# Mutating a minibinder against a YceI-like protein

The starting design was a 65-residue helical minibinder, sitting with its second helix against a lipid/polyisoprenoid-binding YceI-like domain-containing protein from Gammaproteobacteria.

Target: MTIKKLTLIVAAALSFSAAADWSVNSEQSSLNFVSVKNEVVAETHSFKELTGKLTSAGEFSVAIPVMSIDTIIPIRNERILEHVLAAKEYATINAKGKVDSKVLTGLKTGDSVTVDQKLDLTLLTQSQSLTAKVKVTKVSDSQLVVTTVAPIMLDVNKFKLNAGVEKLRELAGLNSISPMVPTTFSLVLVK

Starting binder: SEFERALREYLEFFRRYGNLGDLREEFEQLRYWLEKAKKAGSPEKQREYLRKFEEALRYAKRRQQ

Folding the sequences together gives this model.
């Protein structure tokens, strides 16, 4: 009866998990980043899937499946996954942090607040502390929307992605790819 | 045919921009869709691949405006 015992343990564990008050709705959320090739050619790309939680204590985590990358050019998706994101070894990009719980408890339905939110972003083996200027809107008792007010400026050099980006440059026959990657998001969180 | 029209569109775009150097991945993707369409096992699959070709072509052209 090992399978039945394991099933009961899993069900009980799910029943006793800490209350995650909010979850990211992937379909209604967006995450975009900008690349610049040859100094002047800017293109916007996205990750099409997000998962995440925000607890009543303000702890948050967001996971971004790397396989959801969309650069509109499938050959480019494959090259980024292989040479930069090491998708065979790292399935997700992860962001975590803590929002001041007073922001969450003080926000009335229909109101917004803008905060400078600190987060830790983990990409491959590297983690960097970043600050995102975000607007938090309480749409209802069951829905929050969190949007970047200004882009987060990601520096791929801080994540030791230089060699992978250089490989992309070589494969694409480009003179340059900018190491600065402006990033924006709009997250819908639901209860 | 729809395939022959797509091939003519490809060749005209390549003639104008194929030697400029910053569209390598765009042209690789366009050729990939043409090869898939040429080898398609059904008319439905061929139309699907040619639709993807046209989308990729529109994307590549927008960046030349």
């Amino acid at each position: 009866m090992t399978i039945k015992k394991l099933t009961l343990i899993v069900a009980a564990a799910l029943s006793f998990s800490a209350a995650a008050d909010w979850s990211v709705n992937s379909e209604q959320s967006s995450l975009n980043f900008v690349s610049v090739k040859n100094e002047v050619v800017a293109e916007t790309h996205s990750f099409k899937e997000l998962t995440g939680k925000l607890t009543s204590a303000g702890e948050f985590s967001v996971a971004i499946p790397v396989m959801s990358i969309d650069t509109i050019i499938p050959i480019r998706n494959e090259r980024i996954l292989e040479h930069v994101l090491a998708a065979k070894e790292y399935a997700t990009i992860n962001a975590k942090g803590k929002v001041d719980s007073k922001v969450l408890t003080g926000l009335k339905t229909g109101d917004s607040v803008t905060v400078d939110q600190k987060l830790d972003l983990t990409l491959l083996t590297q983690s960097q502390s970043l600050t995102a200027k975000v607007k938090v809107t309480k749409v209802s008792d069951s829905q929050l929307v969190v949007t970047t007010v200004a882009p987060i400026m990601l520096d791929v050099n801080k994540f030791k992605l230089n060699a992978g980006v250089e490989k992309l440059r070589e494969l694409a026959g480009l003179n340059s790819i900018s190491p600065m990657v402006p990033t924006t998001f709009s997250l819908v969180l639901v209860k | 045919s729809e395939f022959e029209r797509a091939l003519r569109e490809y060749l005209e775009f390549f003639r104008r921009y194929g030697n400029l150097g910053d569209l390598r991945e765009e042209f690789e993707q366009l050729r990939y869709w043409l090869e898939k369409a040429k080898k398609a096992g059904s008319p439905e699959k061929q139309r699907e691949y040619l639709r993807k070709f046209e989308e990729a072509l529109r994307y590549a052209k927008r960046r030349q405006q």

The binder's Q29 and Y59 lay against the target's nonpolar I72–I75 stretch. Nearby, the binder's E25 and E28 paired with target R79, E26 with target K37, and R63 with target E43. Nothing was tested at the bench, so all structures and binding effects here are computed.

Each mutant was compared with the template, meaning the best design up to that point. Mutated positions are always the binder's.

## R63→L

Predicted affinity after R63→L was essentially unchanged. This loop arginine had formed a salt bridge with target E43 while sitting near the like-charged K37. Leucine merely packed on E43, so losing an attraction and a repulsion together may have evened out. The template stayed as it was.

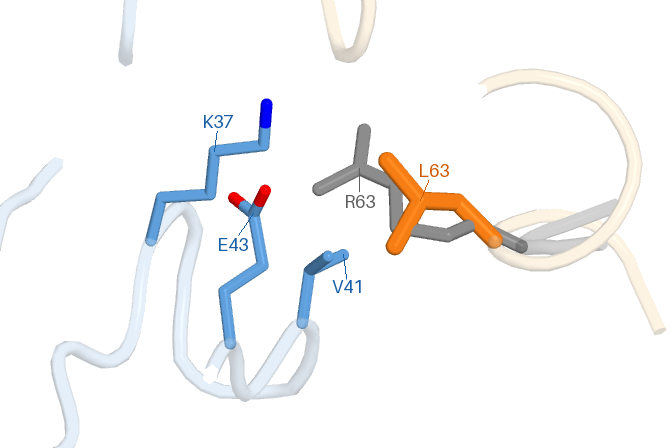
R63→L beside target K37, V41 and E43, with the old side chain gray, the new one orange and target residues blue. The close-ups each come from a single predicted structure, whose polar contacts are dashed; the discussion ignores those that don't recur across predictions.

## R24→T

The R24→T mutant's modelled affinity was higher than the template's. Arginine, early in helix 2, had rested on target A172, whereas threonine hydrogen-bonded to that residue's backbone. The binder's G21 and D22 also gained hydrogen bonds to target N38, though E25 lost its bridge to R79. The short hydroxyl side chain probably seated this end more snugly. T24 was carried forward.

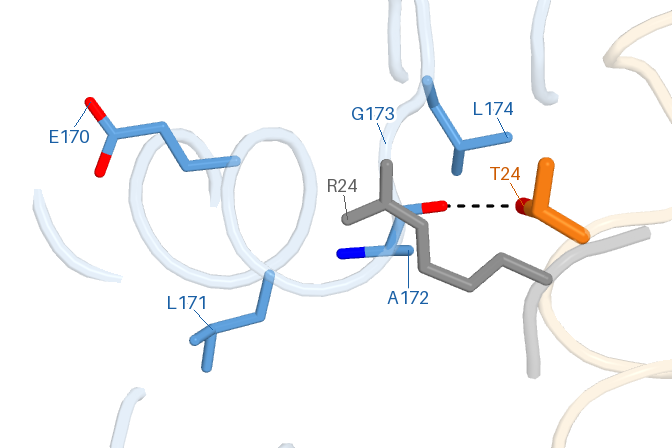
R24→T beside target residues E170 through L174.

## T24→R and R63→K

This pair was predicted to lose affinity. Restoring arginine removed the hydrogen bond to target A172, and the neighbouring loop let go of N38. K63 reached the backbone of target A42 but no longer bridged to E43. Undoing T24 plausibly explains the drop, though lysine may have contributed.

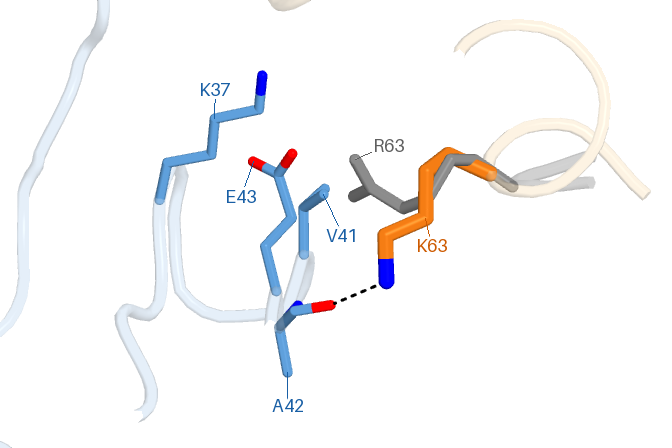
R63→K near target K37, V41, A42 and E43.

## W33→M and Y59→F

With W33→M and Y59→F, expected engagement was badly impaired, and no reliable binding pose emerged. W33 had made no steady target contact. Y59, on helix 3, had packed on target I72 and I73 and hydrogen-bonded to E43 through the hydroxyl that phenylalanine lacks. That loss is a suspect, but replacing tryptophan could also have disturbed the binder's own packing.

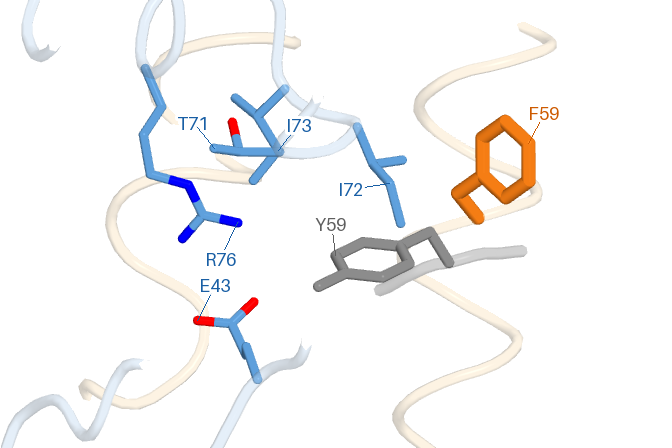
Y59→F among target E43, T71, I72, I73 and R76.

## Q29→S

When Q29→S was introduced, predicted binding declined sharply. Glutamine had stretched from helix 2 across target I73 and P74 to hydrogen-bond with the I75 backbone. Serine, apparently too short for that job, kept only I73. The binder's Y32 and W33 settled against P74, but its loop lost hold of N38 and V41.

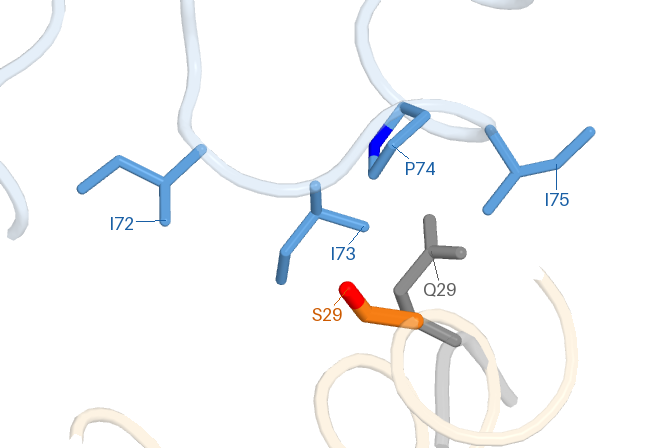
Q29→S against target I72, I73, P74 and I75.

## E28→F and Q29→L

The binder with E28→F and Q29→L fell far short of the template in the prediction and could not be placed with confidence. E28 had packed on target I75 and paired with R79. Greasy side chains might look suited to an isoleucine-rich patch, but these could supply neither that salt bridge nor Q29's hydrogen bond. Their separate costs were not resolved.

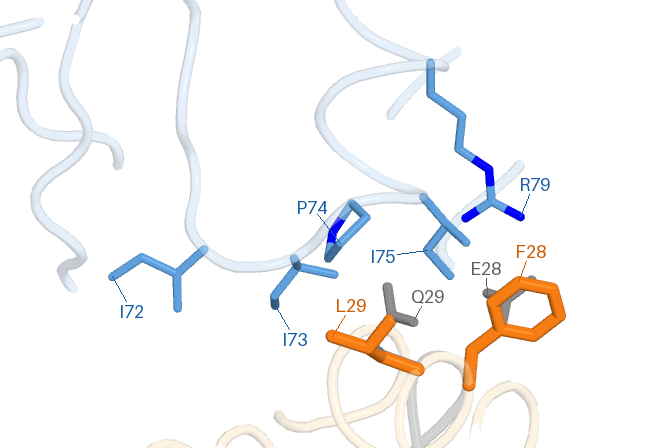
E28→F and Q29→L laid onto the earlier design's pose, near target I72–I75 and R79.

## G21→N

Computed affinity after G21→N improved. Glycine, in the loop before helix 2, had offered only a backbone hydrogen bond to target N38. Asparagine kept it and added bonds to N38, N175 and the G173 backbone. Its amide can both donate and accept, which likely suited the gap between these polar target loops. N21 joined T24 in the template.

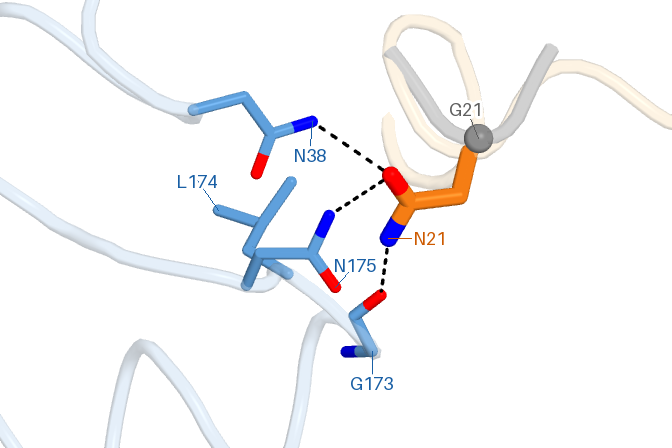
G21→N beside target N38, G173, L174 and N175.

## Q29→S

On this template, the Q29→S mutant's predicted affinity was lower. Serine held on to target I73 but gave up P74, I75 and the backbone hydrogen bond. The binder's N21 also lost its backbone bond to N38, suggesting that a short residue here unsettled the loop too.

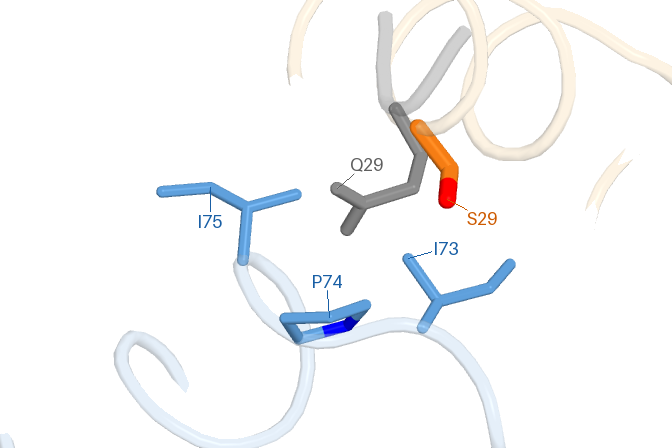
Q29→S next to target I73, P74 and I75.

## E25→V

The E25→V mutant was expected to lose much of its affinity, and its placement was uncertain. In the template, this helix 2 glutamate bridged target K37 and R76 and packed on R76 and A172. Valine has no charge to offer that basic pair, which probably outweighed any relief from repulsion by target E43.

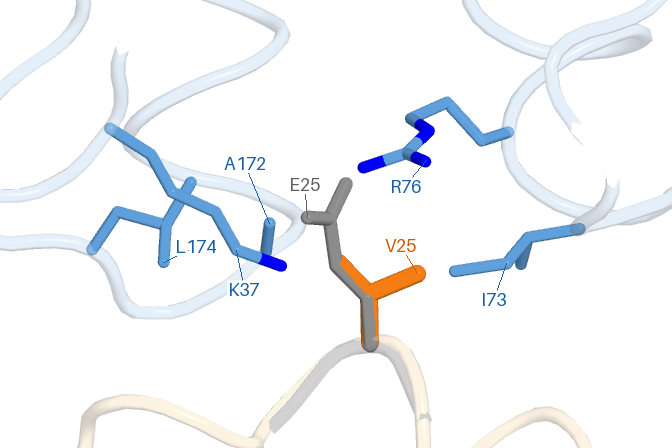
E25→V laid onto the earlier design's pose, among target K37, I73, R76, A172 and L174.

## E28→Y and R63→N

With E28→Y and R63→N, modelled engagement was severely weakened, leaving no dependable pose. The mutations removed the charges that had paired with target R79 and E43, respectively. Since leucine had been tolerated at 63, E28 looked the likelier cause, but it was never mutated alone.

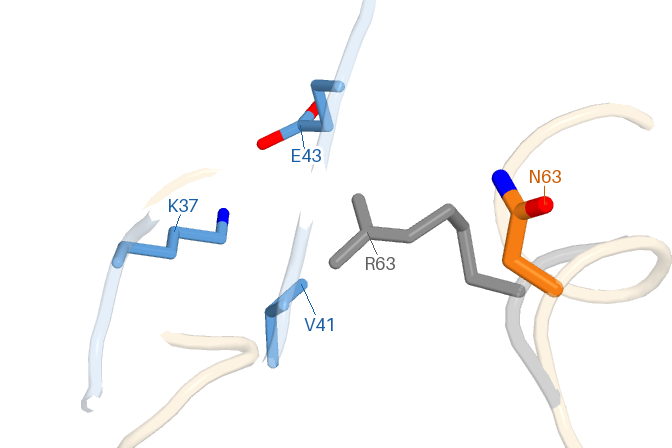
R63→N laid onto the earlier design's pose, near target K37, V41 and E43.

## E25→F

When E25→F went into the template, predicted binding dropped steeply and no convincing complex formed. Phenylalanine offered more packing surface than valine but, like it, could not replace the salt bridges to target K37 and R76. The missing carboxylate was the simplest explanation for both results.

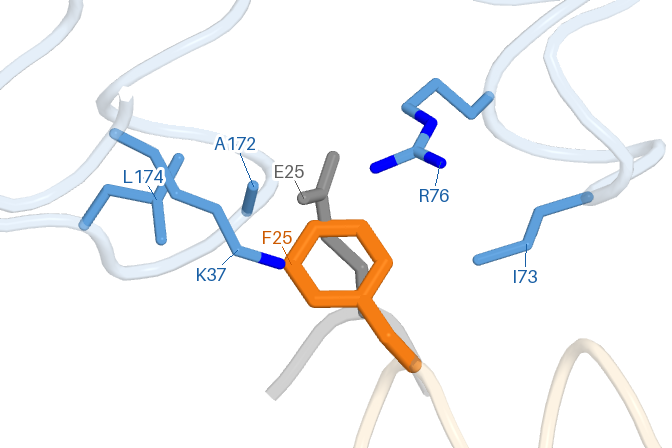
E25→F among target K37, I73, R76, A172 and L174.

## N21→S

The binder with N21→S roughly matched the template in computed binding. Serine preserved the hydrogen bonds to target N38 and N175 and lost only the one to the G173 backbone, which therefore seemed dispensable. The template kept N21.

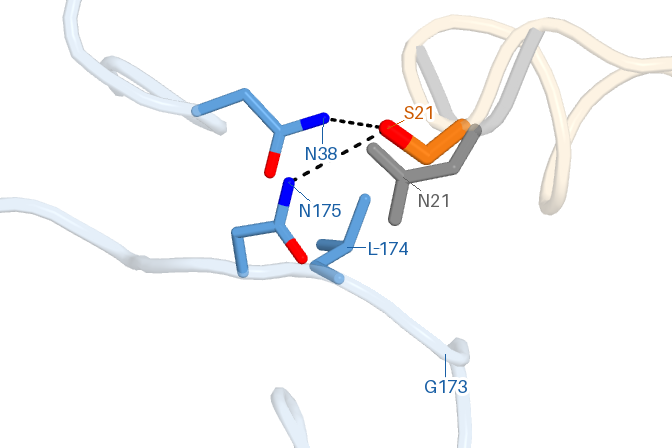
N21→S beside target N38, G173, L174 and N175.

## Y32→Q and R63→F

Predicted affinity after Y32→Q and R63→F improved greatly. Y32, on helix 2, had lacked a steady target contact, while glutamine packed on target I75. F63 made no lasting contact itself, but the binder's R62 took over the salt bridge to E43. Either the added packing or the handover could have helped, and neither mutation was tried alone. Both entered the template.

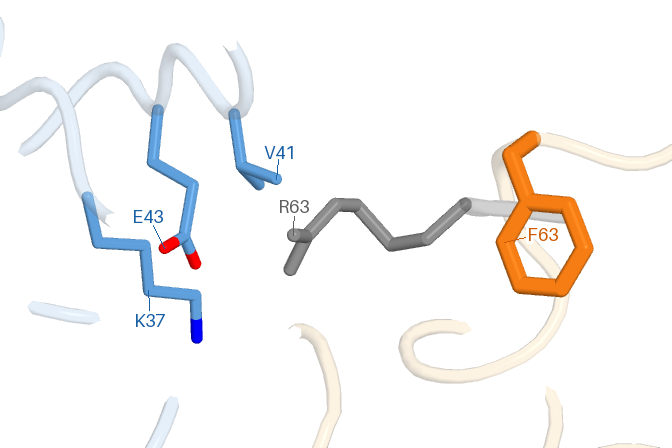
R63→F near target K37, V41 and E43.

## E25→F

On the updated template, the E25→F mutant's modelled affinity was far lower, with no trustworthy pose. Glutamate had still been bridging target K37 and R76, and the new residues at 32 and 63 apparently could not make up for its loss.

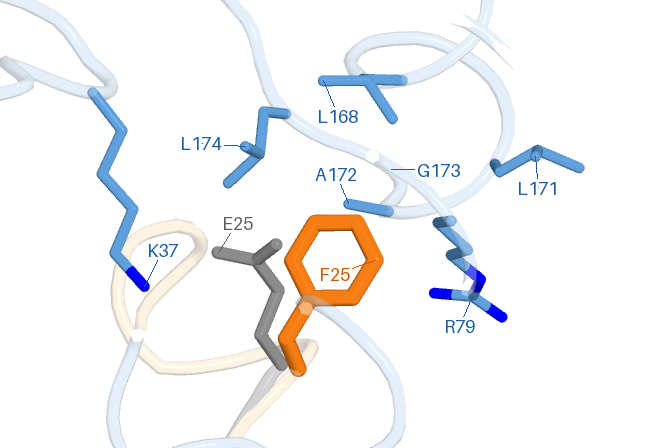
E25→F laid onto the earlier design's pose, near target K37, R79, L168 and L171–L174.

## Q29→S

Here Q29→S was predicted to cost a great deal of affinity. Serine only grazed target I73 and P74, and the hold on I75 was gone. The binder's E25 swapped K37 for R79 and N21 lost its backbone bond to N38, hinting that the helix had shifted.

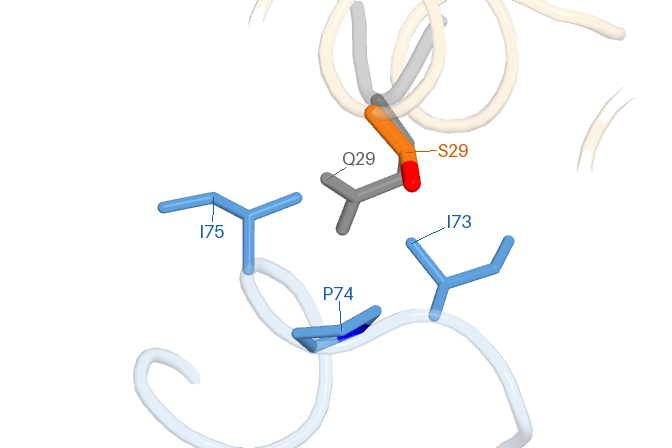
Q29→S facing target I73, P74 and I75.

## E55→R

With E55→R, expected engagement was impaired. The helix 3 glutamate had no steady target contact, whereas arginine bridged to target D70 and packed on I72. However, the binder's E25 again traded K37 for R79, and N21 lost its backbone bond to N38. The new contacts may have pulled the binder off a better seating.

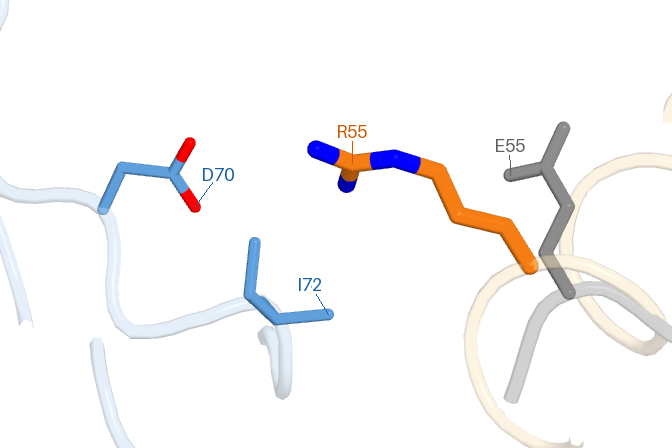
E55→R beside target D70 and I72.

## Q29→S and E55→R

When Q29→S and E55→R were introduced together, computed binding fell heavily. Serine just brushed target I73 and P74, and this time R55 found no steady partner. The binder's E25 lost K37, and its loop loosened from N38 and V41. The result resembled Q29→S alone, with no sign of rescue by arginine.

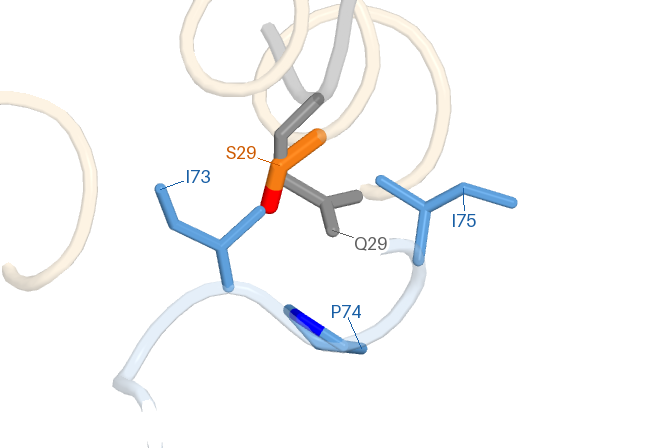
Q29→S alongside target I73, P74 and I75.

## What this target wants from a binder

The best design carried G21→N, R24→T, Y32→Q and R63→F. It was predicted to bind far better than the start, with a confidently modelled interface.

Final binder: SEFERALREYLEFFRRYGNLNDLTEEFEQLRQWLEKAKKAGSPEKQREYLRKFEEALRYAKRFQQ

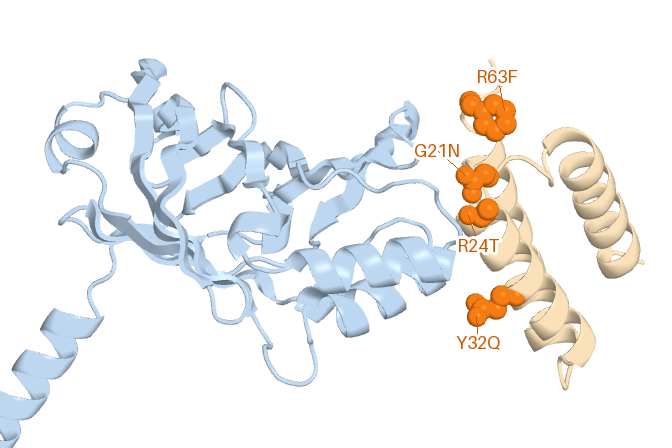
The final complex, with the target pale blue, the binder pale orange and side chains that differ from the start as orange spheres.

The predictions favored an interface centred on helix 2, with glutamate at 25 between target K37 and R76, and glutamine at 29 lying across I73–I75 to reach the backbone. They also favored small hydrogen-bonding residues at one end: asparagine or serine at 21 for target N38 and N175, and threonine at 24 for the A172 backbone. Q32 and F63 were favored as a pair, with Q32 on target I75 and the binder's R62 bridging to E43. The binder's D22, E26, E28 and Y59 completed the modelled interface, though none was tested individually.

The predictions argued against hydrophobic residues at 25, serine at 29 and arginine at 55, and more tentatively against aromatics at 28 or changing W33 and Y59 together. Even beside its nonpolar patch, this target seemed to want polar side chains of the right length to reach its charges and exposed backbone.